# Shaping a minibinder to a DUF4304 protein

One histidine stands out on the surface of this target, a DUF4304 domain-containing protein from Actinomycetes. Its ring offers both a flat face for packing and nitrogens for hydrogen bonding, and a helical minibinder of 77 residues is modelled lying across it. All structures and binding effects here are predictions, obtained by evaluating computer-built interfaces rather than by experiment.

Target sequence: MTCSSRMAVGADVHAWGTWGGPGRERHATDRAHRGDTRPLSCQSVVVTAQTALKQALRDTFGHDARRHGYKGSAPTWRKASAQGDWAIVNVQSASWSSSERLRCVVNISVAPEPWLRWQSHLLGAAMPKNVTEHLGLFRDRVHPAGSPPGADAWWEVTDEASAARTVAGIAEQLELGVWTQLDELLTPSGMLRTVRANNLGHIHGEAHEVFFARAEALLLMDAGESARLETCLARALDGVIPTQRANAEAFDRWVRVQAAG

Starting binder: SKREDVRDVARRSVEIARRESESAVAEIAALVSGLLKKYGNDLEEDDEVQNTYKAMMLYLQTGGDPAAAERVAALLE

Backbone model:
Amino acid sequence: MTCSSRMAVGADVHAWGTWGGPGRERHATDRAHRGDTRPLSCQSVVVTAQTALKQALRDTFGHDARRHGYKGSAPTWRKASAQGDWAIVNVQSASWSSSERLRCVVNISVAPEPWLRWQSHLLGAAMPKNVTEHLGLFRDRVHPAGSPPGADAWWEVTDEASAARTVAGIAEQLELGVWTQLDELLTPSGMLRTVRANNLGHIHGEAHEVFFARAEALLLMDAGESARLETCLARALDGVIPTQRANAEAFDRWVRVQAAG
Amino acid sequence: SKREDVRDVARRSVEIARRESESAVAEIAALVSGLLKKYGNDLEEDDEVQNTYKAMMLYLQTGGDPAAAERVAALLE
Repeated sequence: MTCSSRMAVGADVHAWGTWGGPGRERHATDRAHRGDTRPLSCQSVVVTAQTALKQALRDTFGHDARRHGYKGSAPTWRKASAQGDWAIVNVQSASWSSSERLRCVVNISVAPEPWLRWQSHLLGAAMPKNVTEHLGLFRDRVHPAGSPPGADAWWEVTDEASAARTVAGIAEQLELGVWTQLDELLTPSGMLRTVRANNLGHIHGEAHEVFFARAEALLLMDAGESARLETCLARALDGVIPTQRANAEAFDRWVRVQAAG
Repeated sequence: SKREDVRDVARRSVEIARRESESAVAEIAALVSGLLKKYGNDLEEDDEVQNTYKAMMLYLQTGGDPAAAERVAALLE
């Protein structure tokens, strides 16, 4: 299923900065100064789409996530394996255009410990305490039921009733196999199979051969030196453009140190 | 200001990614490290911080893949 691993290239998929801020009732510039005869307190009790979604996630989805072993609260839940791998479920709001209509995406992500270790090394930083979905090796989205295959379909919330329906729909989609998939990816063998099948989810869809070779090398290195590891490292070096060779050689050296230790 | 700082990081990251120089990955990694030191607590709260971080991390995760360079530019322009 190589097409299903294709990263969505829509601008909204890449514009992750629309996390939900609670209740922004900033409509003052549109009000006729003297035309508003209703008490402003009526306006202040209106539940924004953001607040409605956040509350619905807390009231129902948080329970589902805890039942599957996840910890956290809206908008992000996390589950760690004994090996230090992380699975993340995150609900991210699209660009905020009004308090009356919110669109969101549901991100799922799995970050193996060796993958996190390489990223921390590259940045000269400690391992992250809170693994965000962006750090995952497997990264995908969960879409509304009936979404066209391959479409980057969004969930929509306008009020408390639609928030409840949206959250129930999200939970339903996760129960259809996504929770099981995430649990499989939280195992070293499950993640390795997925990397070898070139299926790292929609976000990494058309990632370059070098990316998959590096991912496999990282997953193999703690078992020590091996012919398969050598093959992955050779693929990672052979596939890079000349200007990225120094970085590729640094990766190769680092992985070999990990495998020798 | 924070807004100006983050937009400067974004602009610099696009320039670096498009040059495709031997130092690009190291330069982007340095920008990520700097962003996290100053604004790491804002990742879930500030969309400009988050978008800039996501774009730079995608570039690093792919090892500076030319396709990722174009996606960094698309995300930040």

The histidine is target H134, met by Y53, K54 and Q61 from the binder's helix 4. Binder M57 and L60 on that helix, with V32 on helix 2, cover the target's L122 and L123. Binder E20, E22 and V25 reach target T243 and N247. Each mutant is compared with the parent sequence, meaning the best design up to that point.

## The junction of helices 3 and 4

The first mutant combines E45K and D47E, and the modelled interface improves. Binder position 45, in helix 3, has no lasting target contact with either charge. In helix 4, D47 only grazes target T18, whereas the longer glutamate hydrogen-bonds to target S95. The binder also resettles, bringing its L43 against H134 and its V25 against Q244. The extra reach may help, but neither change is tested alone. Both enter the parent sequence.

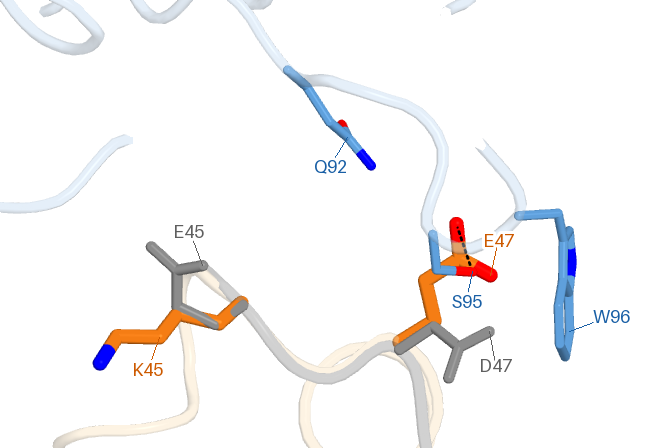
D47E and E45K near target Q92, S95 and W96, with the old binder laid onto the new pose, old side chains in gray, new ones in orange and target residues in blue. These views use one predicted model apiece and draw its polar contacts as dashes; a bond that most other predictions lack is treated as absent in the text.

## Facing the target's leucine pair and its neighbors

V25L with A29N, both in helix 2, brings a large predicted loss. Leucine keeps the valine's contacts with target Q244 and N247. Where A29 only brushed the target's leucine pair, asparagine presses against L122 and hydrogen-bonds to its backbone. Added bulk at either position may push the binder out of register, and the new bond does not make up the cost.

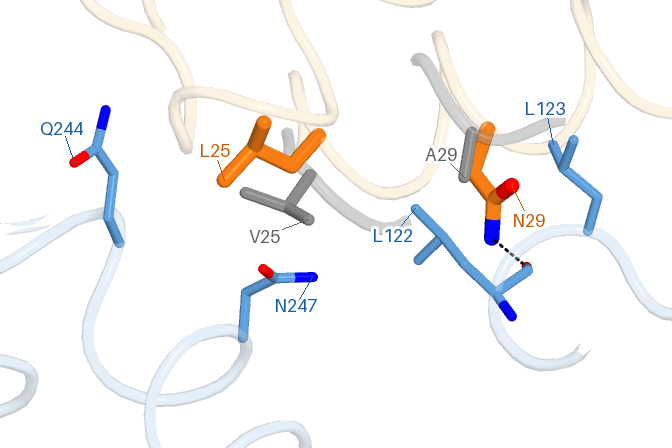
V25L and A29N with target L122, L123, Q244 and N247.

With L60W and Q61Y in helix 4, the mutant scores far below the parent sequence. Binder L60 had rested against target L122, its backbone bonded to R214, while Q61 lay against W115 and F211 and hydrogen-bonded to Q119. The mutant cannot be placed reliably, so its contacts are unknown. Two adjacent aromatic rings may simply need too much room.

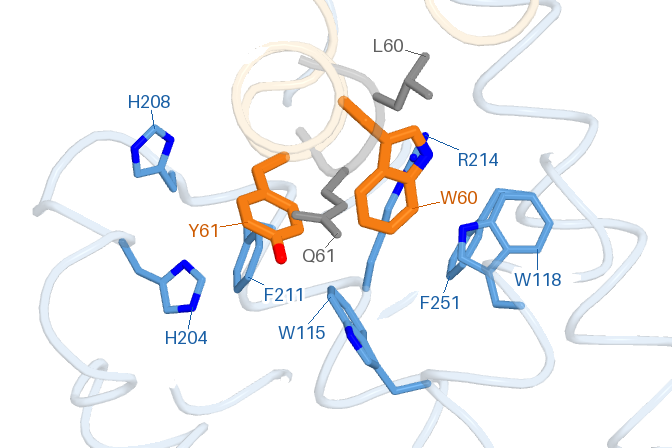
Q61Y and L60W laid onto the earlier design's pose, among target W115, W118, H204, H208, F211, R214 and F251.

E22P, in the loop before helix 2, is predicted to be harmless. The glutamate's backbone had bonded to target N247, while proline only skims P242, T243 and A246. Other loop bonds disappear as binder K54 and Q61 regain contacts with H134, so losses and gains may cancel. The parent sequence keeps E22.

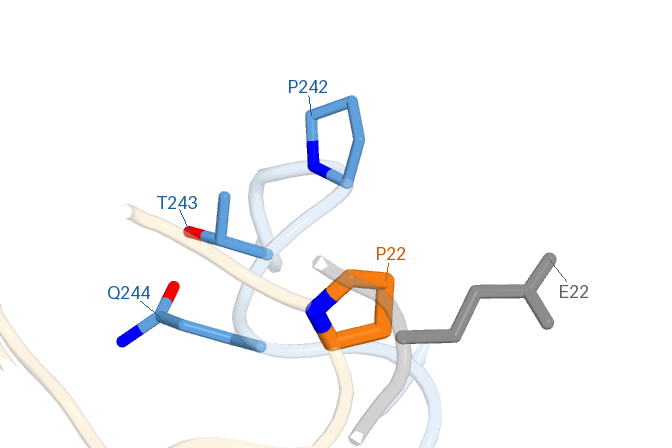
E22P beside target P242, T243 and Q244.

V25A makes predicted binding weaker. Valine touches both target Q244 and N247, but alanine reaches only N247. The two missing methyl groups probably leave this part of the interface underfilled.

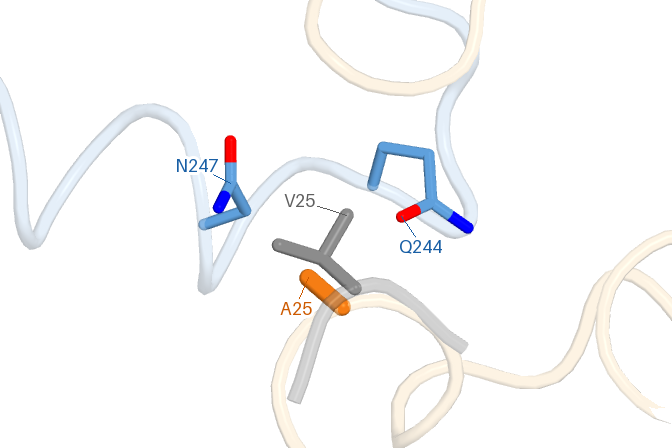
V25A with target Q244 and N247.

Pairing A29I with L58K leaves the modelled interface about as good as before. Isoleucine turns the alanine's glancing contact into packing against target L122 and L123, though binder S33 loses its bond to the L123 backbone. In helix 4, lysine gives up the leucine's contact with target F211 and merely grazes H204. The effects could be small or opposed, and neither change is kept.

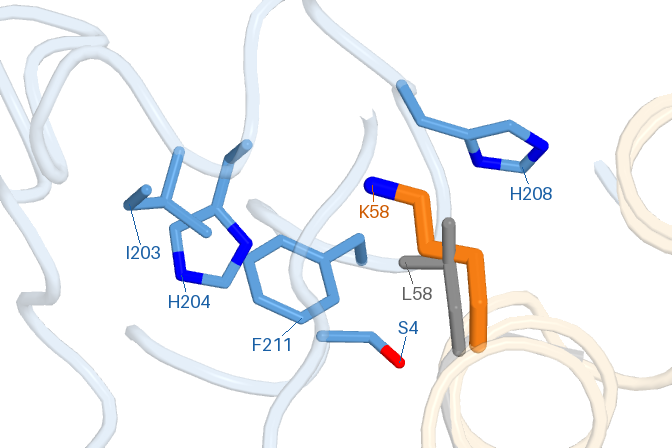
L58K among target S4, I203, H204, H208 and F211.

V25S together with L60Q is predicted to be very harmful. Polar groups replace the valine against target Q244 and N247 and the leucine against L122, and no dependable binding arrangement emerges. Polar side chains are costly to bury without partners, which could matter at either position.

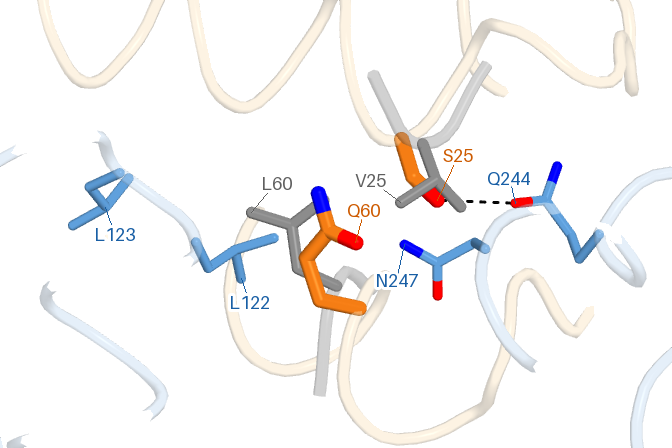
L60Q and V25S with target L122, L123, Q244 and N247.

L60D alone causes a large predicted loss. The aspartate keeps the backbone bond to target R214, adds a salt bridge to that arginine and hydrogen-bonds to N247, but it abandons L122. These attractive-looking polar contacts apparently cannot repay the loss of hydrophobic packing and the cost of stripping water from a carboxylate.

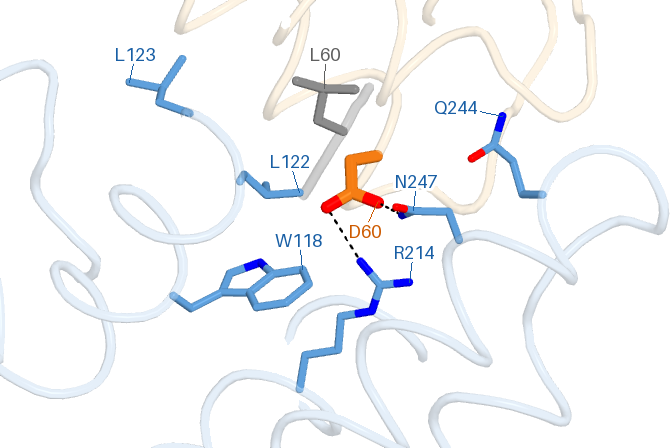
L60D among target W118, L122, L123, R214, Q244 and N247.

## Around the histidine and along the rim

The helix 3 changes L43Y and E44D give a mutant that scores below the parent sequence. L43 had leaned on target H134, while tyrosine makes only faint contact there and with T132. E44 had lain against T132 and formed a salt bridge with target R78, though it sat near the like-charged E133. The shorter aspartate just brushes T18 and T132. Looser packing is a plausible cause, and either change could be responsible.

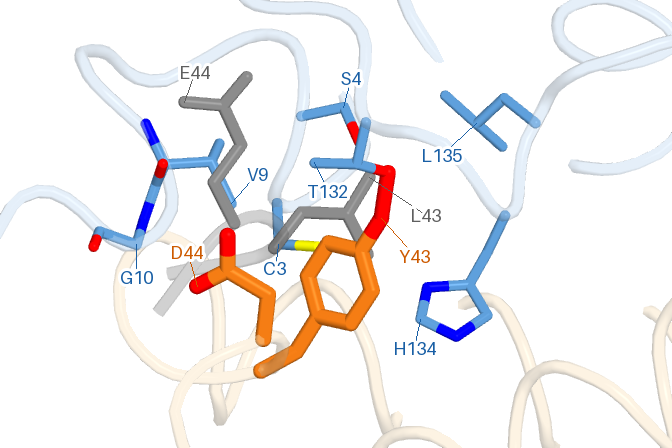
E44D and L43Y with target C3, S4, V9, G10, T132, H134 and L135.

E47P has little effect on predicted binding. The hydrogen bond to target S95 disappears, and proline finds no lasting partner, although binder K54 and Q61 recover contacts with H134. Proline is often tolerated near the start of a helix. The S95 bond therefore looks dispensable, a caution against crediting it for the first mutant's gain. E47 stays.

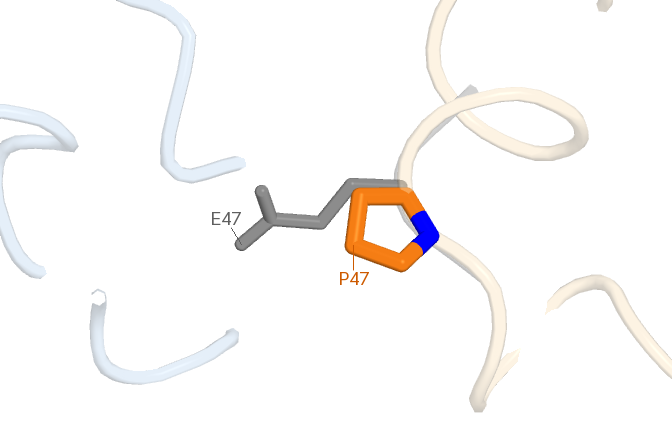
E47P, with the old binder laid onto the new pose and no target residue close enough to draw.

A24V plus L58A scores level with the parent sequence and is set aside. In helix 2, A24 had only skimmed target Q244, and valine makes no persistent contact. Alanine at 58 withdraws from target F211. This is another mutant that loses the F211 contact without a net penalty, suggesting that the binder depends little on it.

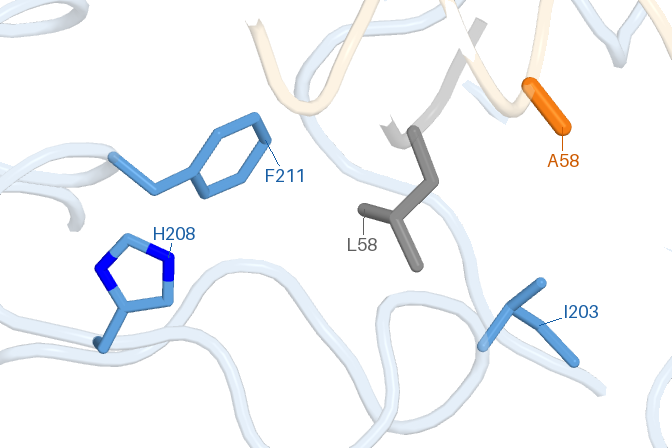
L58A near target I203, H208 and F211.

## Opposite target L122, Q244 and T243

With L60M, the modelled interface deteriorates sharply. Methionine is still hydrophobic and touches both target L122 and L123, but the backbone bond to R214 is gone, and binder V25 slips off Q244. These contacts hardly explain so large a loss. One inference is that the position needs leucine's branched shape as well as its nonpolar character.

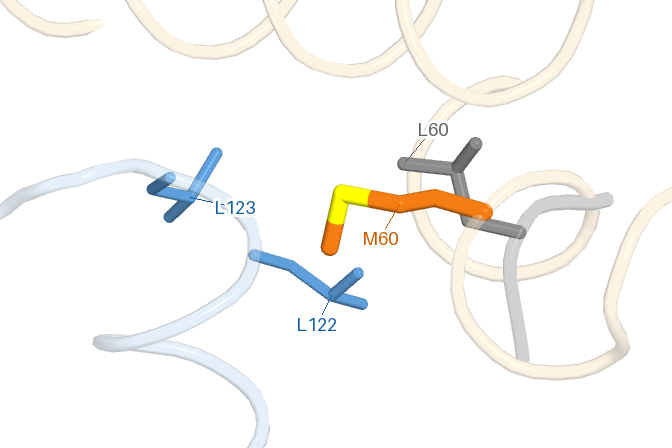
L60M against target L122 and L123.

V25T scores far below the parent sequence. Threonine is nearly the shape of valine, with a hydroxyl replacing one methyl. It stays against target N247 and trades packing against Q244 for a hydrogen bond, while the binder moves and its L43 leaves H134. Even opposite polar residues, a nonpolar surface seems to fit this spot better.

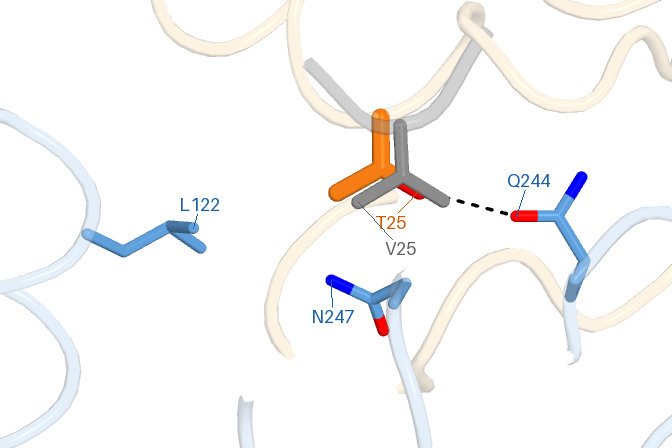
V25T with target L122, Q244 and N247.

Combining L58I and L60A makes predicted binding much weaker. Isoleucine loses the leucine's contact with target F211, and alanine retains only a trace of contact with L122 and R214. L60A is the likelier cause, given the earlier results at both positions, although this mutant does not separate them.

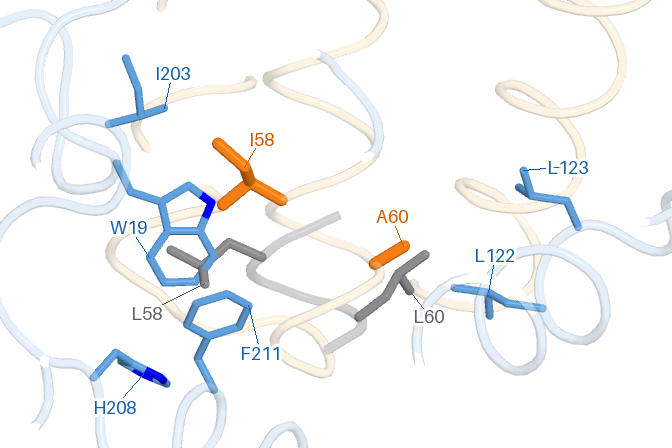
L60A and L58I among target W19, L122, L123, I203, H208 and F211.

E20D, in the binder's loop, is predicted to be harmful. Glutamate lies against target I241 and bonds to T243 through its backbone. Aspartate still hydrogen-bonds to T243 but leaves I241, and binder V25, L43 and T62 also lose contacts. Other mutants give up I241 without penalty, so the shorter side chain may hurt by drawing the binder into a poorer position.

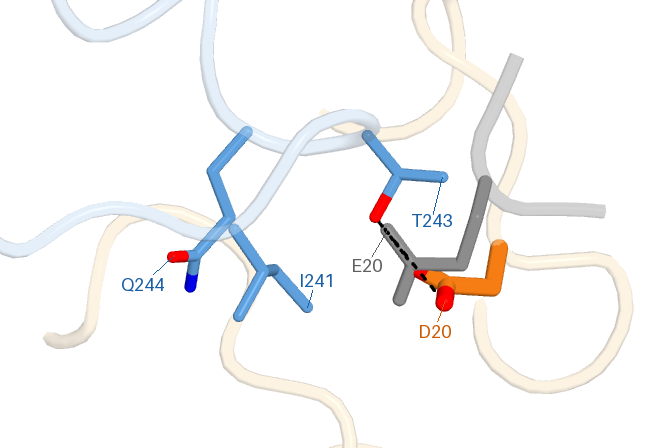
E20D with target I241, T243 and Q244.

## The flanks of the site

E44L yields a predicted gain. The glutamate's salt bridge to target R78 is lost, but so is its proximity to the negative charge of target E133. Leucine stays against T132 and also reaches H134. As the binder resettles, its A29, S33 and L36 close onto the target's leucine pair, while loop contacts with I241, T243 and Q244 loosen. Relieved repulsion and better packing probably outweigh the salt bridge. L44 joins the parent sequence.

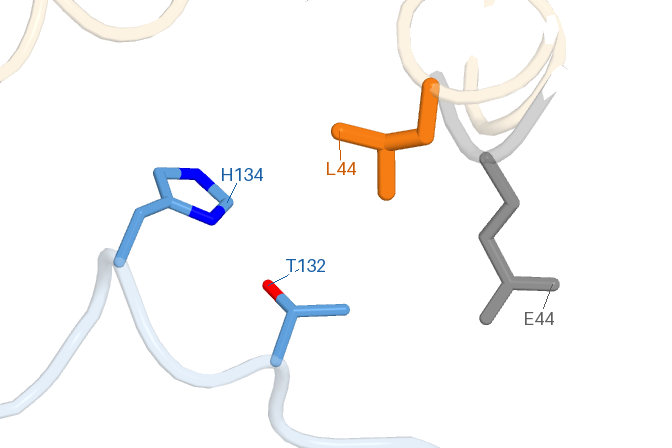
E44L beside target T132 and H134, with the old binder laid onto the new pose.

E20G with L58K is predicted to be neutral. In the current parent sequence, E20 rests on target T243 and L58 on target H14. Glycine keeps only a slight touch on T243, and lysine grazes I203 and H204. Binder T62 and R71 also lose contacts, so the contact list alone does not explain the tolerance. Neither change is carried forward.

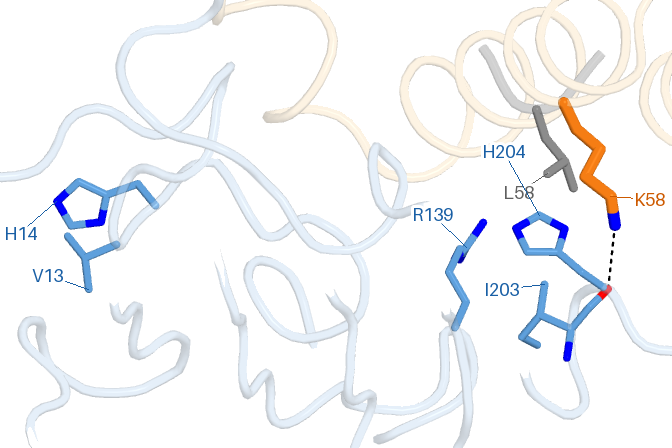
L58K with target V13, H14, R139, I203 and H204.

## What this target wants from a binder

The best design carries E44L, E45K and D47E. It scores far above the starting binder, and its interface is predicted with confidence.

Final binder: SKREDVRDVARRSVEIARRESESAVAEIAALVSGLLKKYGNDLLKDEEVQNTYKAMMLYLQTGGDPAAAERVAALLE

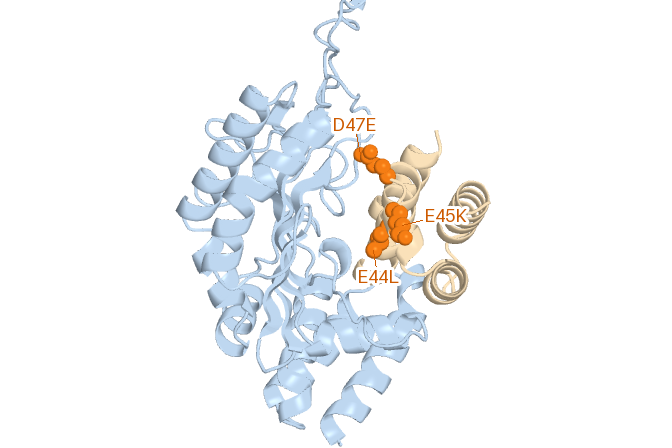
The whole final complex, with the target pale blue, the binder pale orange and side chains that differ from the start as orange spheres.

The predictions favor a binder that covers both target H134 and the L122/L123 pair. In the final model, binder L44, Y53, K54, M57 and Q61 surround the histidine, with K54 forming a salt bridge to target E133 and Q61 bonding to Q119. Binder A29, V32, S33, L36 and M57 cover the leucines. Many of these residues are never varied, so their roles rest on modelled contacts alone.

The clearest preferences are for leucine rather than an acid at binder position 44, valine at 25 and leucine at 60. Every mutant that alters 25 or 60 scores lower, including single changes at each, even though L60 is not among the final model's steady contacts. Glutamate is favored over aspartate at 20. Positions 22, 47 and 58 appear more forgiving, and K45 and E47 are supported only as a pair.

The predictions argue against polar or smaller side chains at 25 and 60, against methionine at 60, and against paired aromatic rings at 60 and 61. Above all, they favor keeping well-fitted nonpolar packing over trading it for an extra hydrogen bond or salt bridge.